Q: The target is a shufflon-specific DNA recombinase from the Agrobacterium tumefaciens complex, possibly just one domain of it, and the binder is a nanobody.

Target: MLRRHELAYRTMIGLSQQDIASFRDKRLQSVAPSTTVRELASLSHVVEVAIRDWGLPLAKNVAKMVRRPVIREEPSSCTR

Starting nanobody: QVQLVESGGGLVQPRGSLRLSCAASGFTDIPMLMSWYRQAPGKEREMVSTILIPFDSTNYSDSVKGRFTISRDNAKNTVYLHMNSLKPEDTAVYYCNAMSESENPWGQGTQVTVSS

The predicted pose of the binder on its target:
């Protein structure tokens, strides 16, 4: 029964804005806001590739719709 | 320094099964996406399956949906492709790809051959 093995695995079609916000909030407990911003940017990029290049039927890139945390200590740097 | 190493390919009869592995090392940023692609002789490389790492969310091409399953080992940076009900048209070199913010490496590929 394949469904039992995939209960921990969701389709990318089911990815929601709430899922991304929960990821952000969880990461903020472990890493600096600047790290979380970079991780959200990376997620936005890979979701965009999935929509554009693989035809994933998402109406919008939900990773772009999530509010970024405030960064107090790292003005924009050349690493971005 | 960044490396993806595929293994598990081989020769298999139709309706057989194989498990491919992709071990990742040397990443400076965590990979967000790991994917399996394949390329048959004379054809373009095509996406087979992908997993979005933070959510373990998956996608499959229509040609493999229901037959192939992508998974990963939570304790290791290793992704698997479980291939069942193999057909001759699944014959290809299978490549692992990973995408992080700063790196997008490919593995060297592993040959899968499904004989008649």
């Amino acid at each position: 029964m394949l469904r039992r093995h995939e209960l921990a695995y969701r389709t990318m079609i089911g990815l929601s804005q709430q899922d991304i916000a929960s990821f952000r909030d969880k990461r903020l407990q472990s890493v600096a806001p600047s790290t979380t911003v970079r991780e959200l940017a990376s997620l936005s990029h890979v979701v965009e590739v999935a929509i554009r290049d693989w035809g994933l039927p998402l109406a919008k890139n939900v990773a772009k719709m999530v509010r970024r945390p405030v960064i107090r200590e790292e003005p924009s740097s050349c690493t971005r | 320094q960044v490396q993806l190493v595929e293994s598990g390919g081989g020769l298999v009869q139709p309706r057989g099964s194989l498990r491919l592995s992709c071990a990742a090392s040397g990443f400076t940023d965590i990979p967000m996406l790991m994917s399996w692609y394949r390329q048959a002789p004379g054809k373009e490389r095509e996406m087979v399956s992908t997993i979005l790492i933070p959510f373990d969310s998956t996608n499959y091409s229509d040609s493999v949906k229901g037959r192939f399953t992508i998974s990963r080992d939570n304790a290791k940076n290793t992704v698997y492709l479980h291939m069942n009900s193999l057909k001759p048209e699944d014959t290809a070199v299978y490549y692992c790809n990973a995408m992080s913010e700063s790196e997008n490496p490919w593995g060297q590929g592993t040959q899968v051959t499904v004989s008649s």

Where do they meet?

A: The structures and outcomes here are all model predictions, not experimental results. Numbering is sequential along each chain, with no antibody scheme.

The nanobody's CDR2 runs along the target's Y9–L15 loop and sets F55 among target L15, D19, I20, F23 and L43. CDR1 and CDR3 meet the helix carrying target R38, E39, S42, H45 and V46, while framework residues Y37 and M47 reach target W54. The starting design is the initial running best.

Q: What does L33Y + D56V + S57W do?

A: It is expected to hurt, and the model cannot place the variant reliably. Binder L33 originally rests against target V46 and W54, D56 against target Y9, and S57 against target M12. Two large aromatic rings may crowd these spots, but no swap is tested alone.

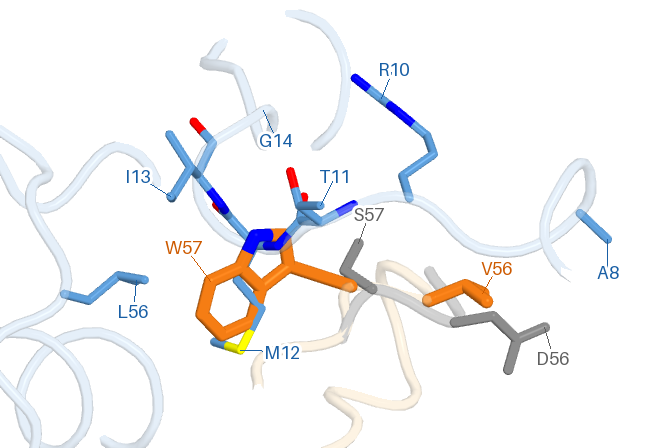
S57W and D56V overlaid on the earlier pose near target R10, T11 and M12, with old side chains gray, new ones orange and target residues blue. The close-ups each come from a single predicted structure, whose polar contacts are dashed; some don't hold up in repeat predictions, and the text doesn't count them.

Q: And I30M + T58I?

A: The pair is predicted to be neutral, so the running best stands. Binder position 30 loses its faint touch on target E39. I58 keeps the backbone hydrogen bond to target R10, which needs no particular side chain, but loses T58's bond to target M12 and its contact with target Y9. Elsewhere, binder E101 gains target R38 and M99 loses target V49.

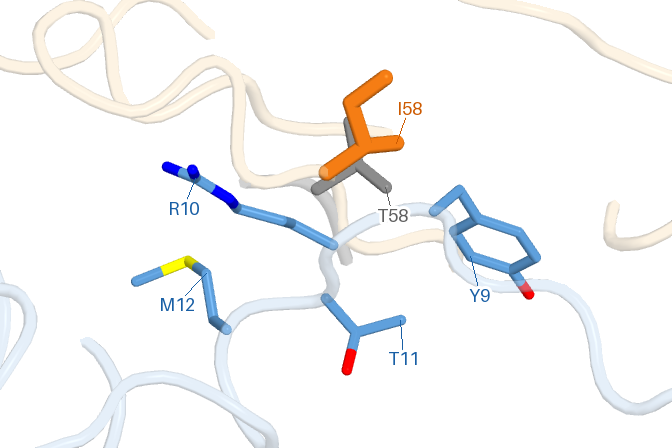
T58I beside target Y9, R10, T11 and M12.

Q: How about I30M + S57I?

A: The modelled interface is about as good as before, and neither swap is kept. Where binder S57 touches only target M12, the larger, nonpolar isoleucine also reaches target R10, T11 and L15. However, binder M30 only grazes target R27 and E39, and M99 again loses target V49. Gains and losses may cancel.

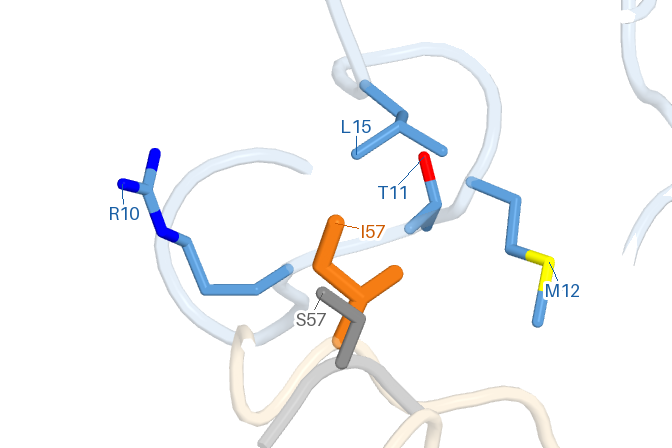
S57I with target R10, T11, M12 and L15.

Q: What comes of I51M + D56I?

A: This is expected to be a weaker binder, with no dependable pose. Both original residues lie against target Y9. Changing them together might disturb the ring's seat or the shape of CDR2.

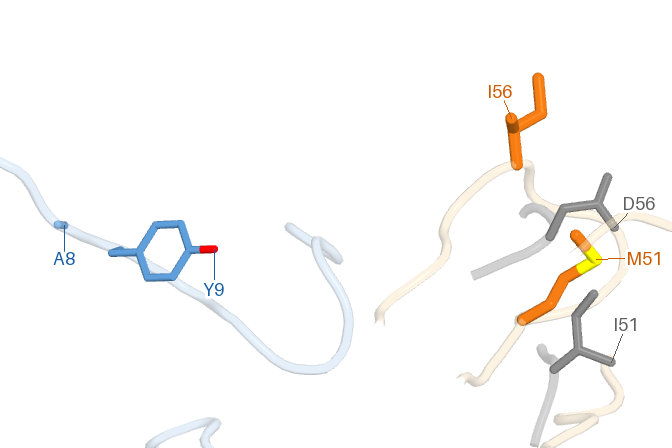
D56I and I51M near target A8 and Y9.

Q: What about L33I + N59Y?

A: The modelled interface deteriorates, and its geometry becomes uncertain. Isoleucine branches closer to the backbone than leucine and may fit target V46 and W54 less well. Tyrosine also adds considerable bulk where binder N59 meets target M12.

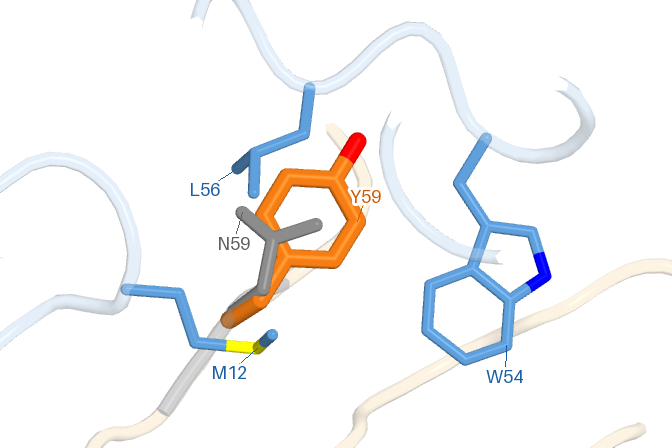
N59Y overlaid on the earlier pose near target M12, W54 and L56.

Q: How does L52Y + T58H + N59D fare?

A: It is predicted to be deleterious, and no trustworthy pose emerges. All three original residues contact target M12, and binder L52 also meets target L43. Two rings and a new charge may not suit this nonpolar neighborhood.

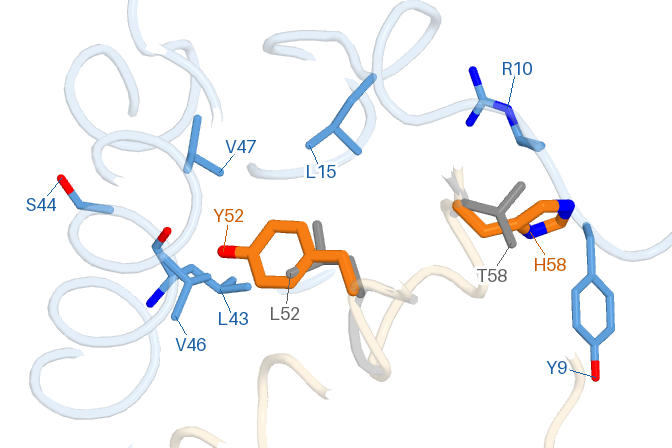
L52Y and T58H overlaid on the earlier pose near target Y9, R10, L15 and L43.

Q: And F55Y + T58L?

A: These swaps are expected to hurt, leaving the placement unresolved. Tyrosine adds only a hydroxyl to binder F55, but that group may lack room or a partner among target L15, I20, F23 and L43. T58L could also unsettle the backbone pairing with the target loop.

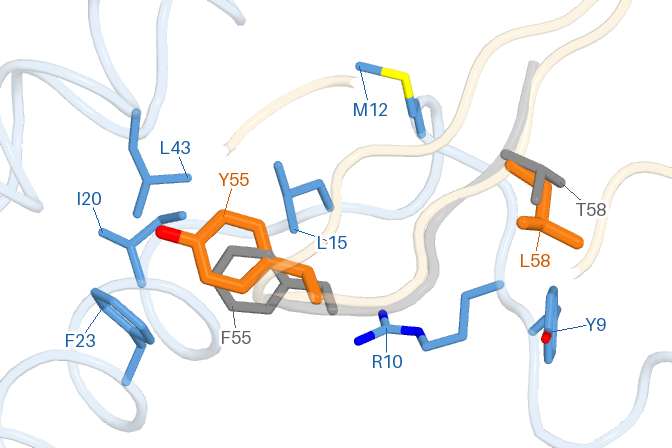
F55Y and T58L overlaid on the earlier pose among target Y9, M12, L15, I20, F23 and L43.

Q: What happens with P54V + N59Q?

A: A weaker binder is expected, and the model settles on no clear arrangement. Binder P54 leans on target F23, and its rigid ring may shape the CDR2 turn. Valine removes that restraint, while glutamine lengthens the side chain beside target M12.

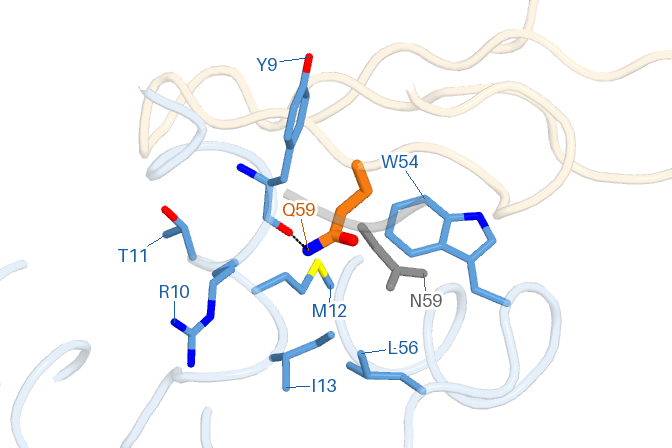
N59Q near target M12, I13, W54 and L56.

Q: What does E101Y + E103R do?

A: It is predicted to be beneficial and becomes the running best. Binder Y101 retains the backbone hydrogen bond to target S42 and adds contacts with target R38 and A41. An aromatic ring can lie favorably along an arginine, which may be the benefit. Binder I30 also settles against target E39, M32 gains target F23, and L52 gains target L15. Position 103 has no consistent contact before or after, though its charge reversal could contribute.

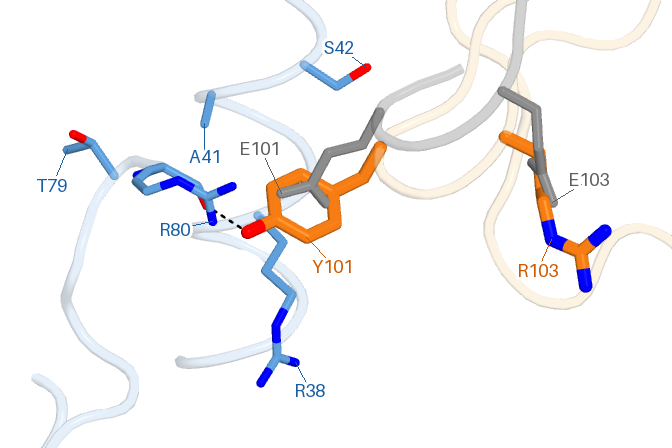
E101Y and E103R with target R38, A41, S42, T79 and R80.

Q: From there, what about F55I + S57Y + Y101E?

A: The modelled interface deteriorates, with no reliable pose. The binder gives up the ring beside target R38 and the ring against target I20 and F23, while gaining bulk by target M12. Any of these could matter.

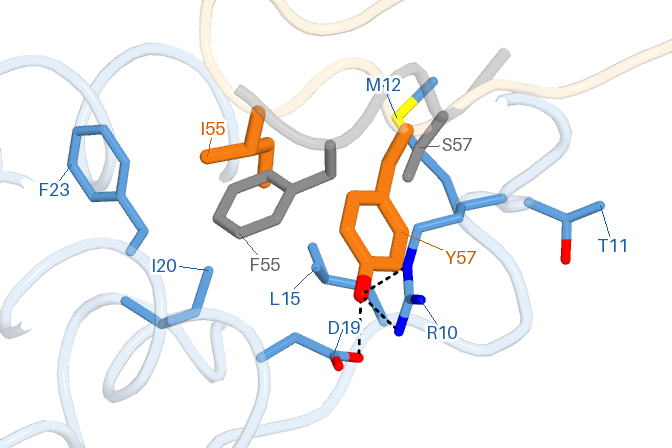
F55I and S57Y near target M12, L15, I20 and F23.

Q: And L52K + Y101N?

A: This is expected to be a much weaker binder, which the model cannot position with confidence. Lysine brings a charge to where binder L52 meets target L15 and L43, and burying an unpaired charge is usually costly. Asparagine also offers target R38 less surface than tyrosine does.

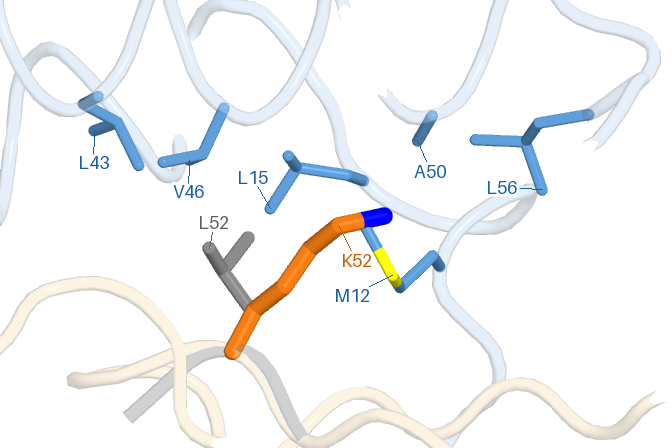
L52K overlaid on the earlier pose among target M12, L15, L43 and V46.

Q: How does F55L + S57I + Y101E compare?

A: It is predicted to be deleterious, and the pose is in doubt. Leucine keeps binder position 55 nonpolar but may fill the space by target I20 and F23 less fully. The loss of binder Y101 is another candidate, whereas S57I is tolerated in an earlier step.

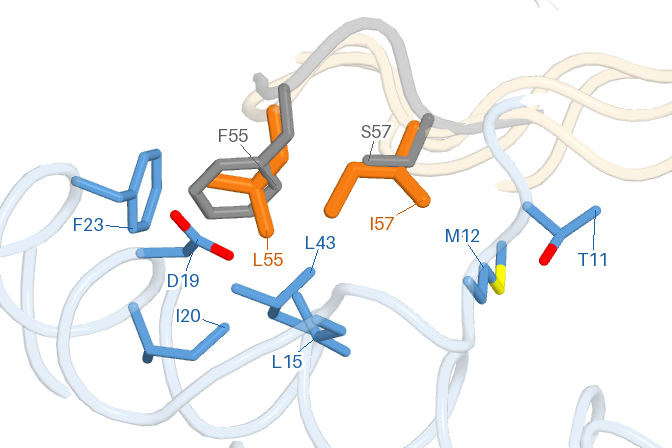
F55L and S57I with target M12, L15, I20, F23 and L43.

Q: What about I51V + F55L + S57I?

A: That combination is also expected to hurt, without a settled pose. Binder Y101 stays this time, so suspicion falls more on F55L. Still, I51V shortens a residue that starts out against target Y9 and may share the blame.

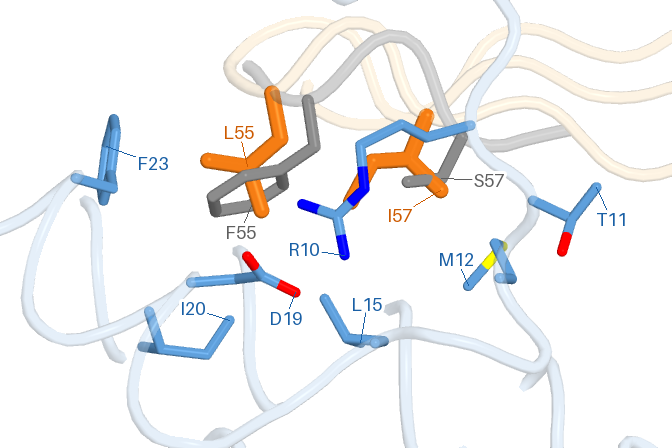
F55L and S57I near target R10, M12, L15, I20 and F23.

Q: And P54V + F55M + D56F?

A: The modelled interface deteriorates, and the nanobody shifts. Binder V54 touches target F23 and L43, but M55 retains only target D19 from the phenylalanine's contacts, and F56 finds no lasting partner. Binder M47 and T50 leave target W54 for target L7. Flexible methionine may anchor the loop less well than a ring.

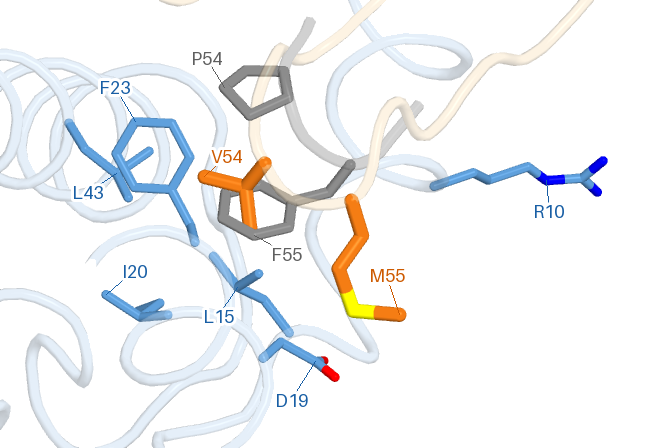
F55M and P54V with target L15, D19, I20, F23 and L43.

Q: What comes of I30M + F55L + Y101E?

A: A weaker binder is expected, again in a displaced pose. Binder L55 keeps target L15 and D19 but misses I20, F23 and L43, consistent with a poorly filled pocket. Binder M30 loses target F23 and only brushes E39. Binder E101 hydrogen-bonds to target S42 and meets H45, but leaves R38 and A41.

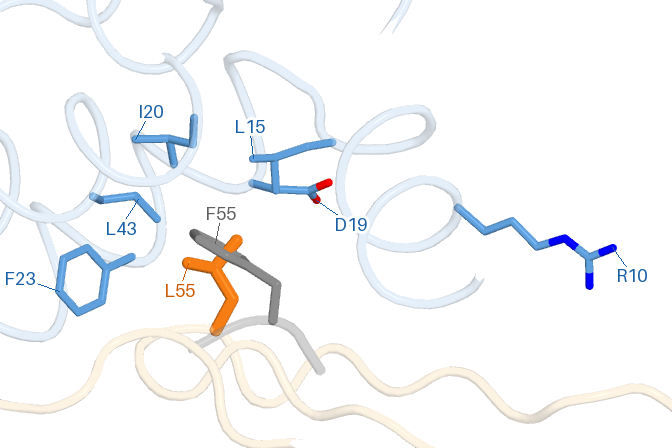
F55L among target L15, D19, I20, F23 and L43.

Q: How about M32I + F55Q?

A: The pair is predicted to be strongly deleterious, with no credible placement. Binder M32 spans target F23, E39, S42, L43 and V46, a reach the shorter isoleucine may lack. Glutamine puts a polar amide into the largely nonpolar pocket of binder F55. Both swaps thus alter the covering of target F23 and L43.

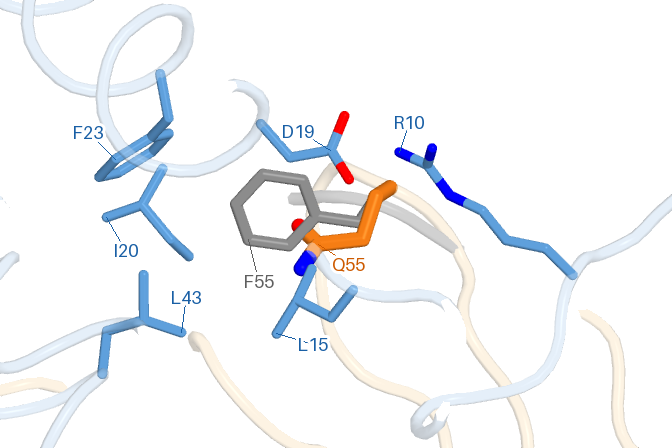
F55Q overlaid on the earlier pose among target L15, D19, I20, F23 and L43.

Q: And I30Y + D56F?

A: The modelled interface deteriorates sharply, and the pose is unreliable. Binder I30 fits against target F23 and E39, where tyrosine may be too bulky. D56F replaces a small polar residue that might support the CDR2 turn. All the variants with a nonpolar residue at 56 fare worse, though each carries other swaps.

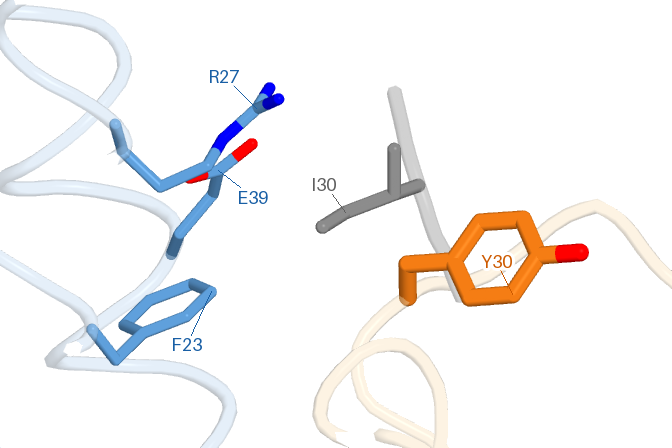
I30Y near target F23, R27 and E39.

Q: What does P31I + M99W do?

A: It is expected to help, and both swaps enter the running best. Binder M99 touches only target V46 at this stage, and the broader tryptophan covers target H45 too. Neither proline nor isoleucine at 31 holds a target contact, so any effect there is presumably indirect, perhaps through the shape of CDR1.

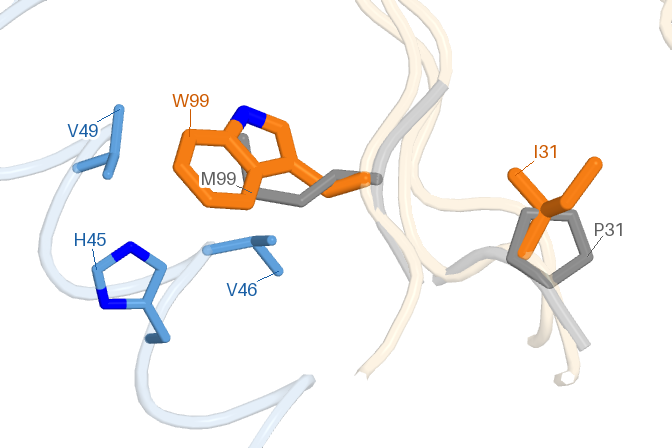
M99W and P31I with target H45, V46 and V49.

Q: And S57I + T58I + W99M?

A: This is expected to be a stronger binder, and it takes over as the running best. Binder I57 extends from target M12 to R10, T11 and L15. I58 meets target Y9 and keeps the backbone bond to R10, losing the one to M12. Binder N59 now hydrogen-bonds to that methionine's backbone, and Y60 joins in against target Y9. Binder M99 holds both target H45 and V46, so tryptophan is not needed for that.

Fuller coverage of the target loop plausibly explains the gain. Each isoleucine is neutral earlier alongside I30M, so their effect may depend on each other or on the surrounding sequence.

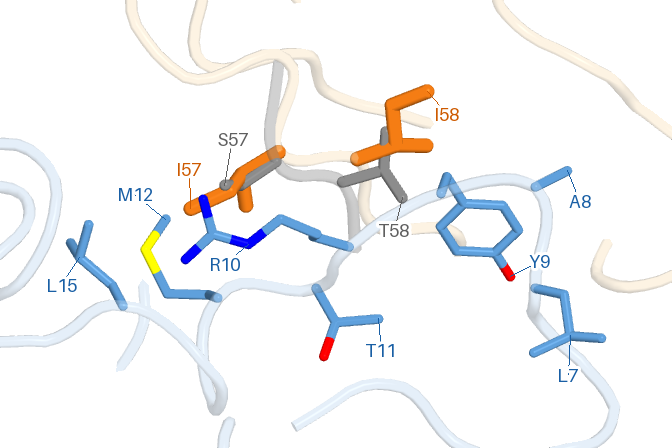
S57I and T58I along target Y9, R10, T11, M12 and L15.

Q: Which design is best overall?

A: The one carrying P31I + S57I + T58I + E101Y + E103R. It is expected to be a much stronger binder than the start, and its interface is modelled with confidence.

Final nanobody: QVQLVESGGGLVQPRGSLRLSCAASGFTDIIMLMSWYRQAPGKEREMVSTILIPFDIINYSDSVKGRFTISRDNAKNTVYLHMNSLKPEDTAVYYCNAMSYSRNPWGQGTQVTVSS

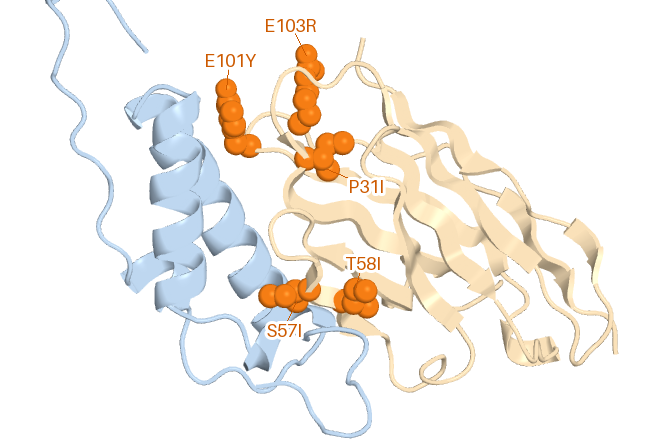
The whole final complex, with the target pale blue, the binder pale orange and the side chains that differ from the start as orange spheres.

Q: What does this target want from a binder?

A: The predictions favor a nonpolar core, with binder F55 among target L15, I20, F23 and L43, supported by binder I30, M32, L52 and P54. Along the target's Y9–M12 loop, they favor isoleucines at binder 57 and 58, a backbone bond to target R10, and a small polar residue at binder 59.

Binder L33, Y37, M47 and T50 hold target W54. Methionine or tryptophan at binder 99 covers target H45 and V46, and tyrosine is favored at binder 101 beside target R38.

The predictions argue against replacing binder F55, adding charge or bulk at 52, making 56 nonpolar, or putting large rings at 30, 33, 57 or 59. Because the swaps always come in groups, these preferences for single positions remain inferences.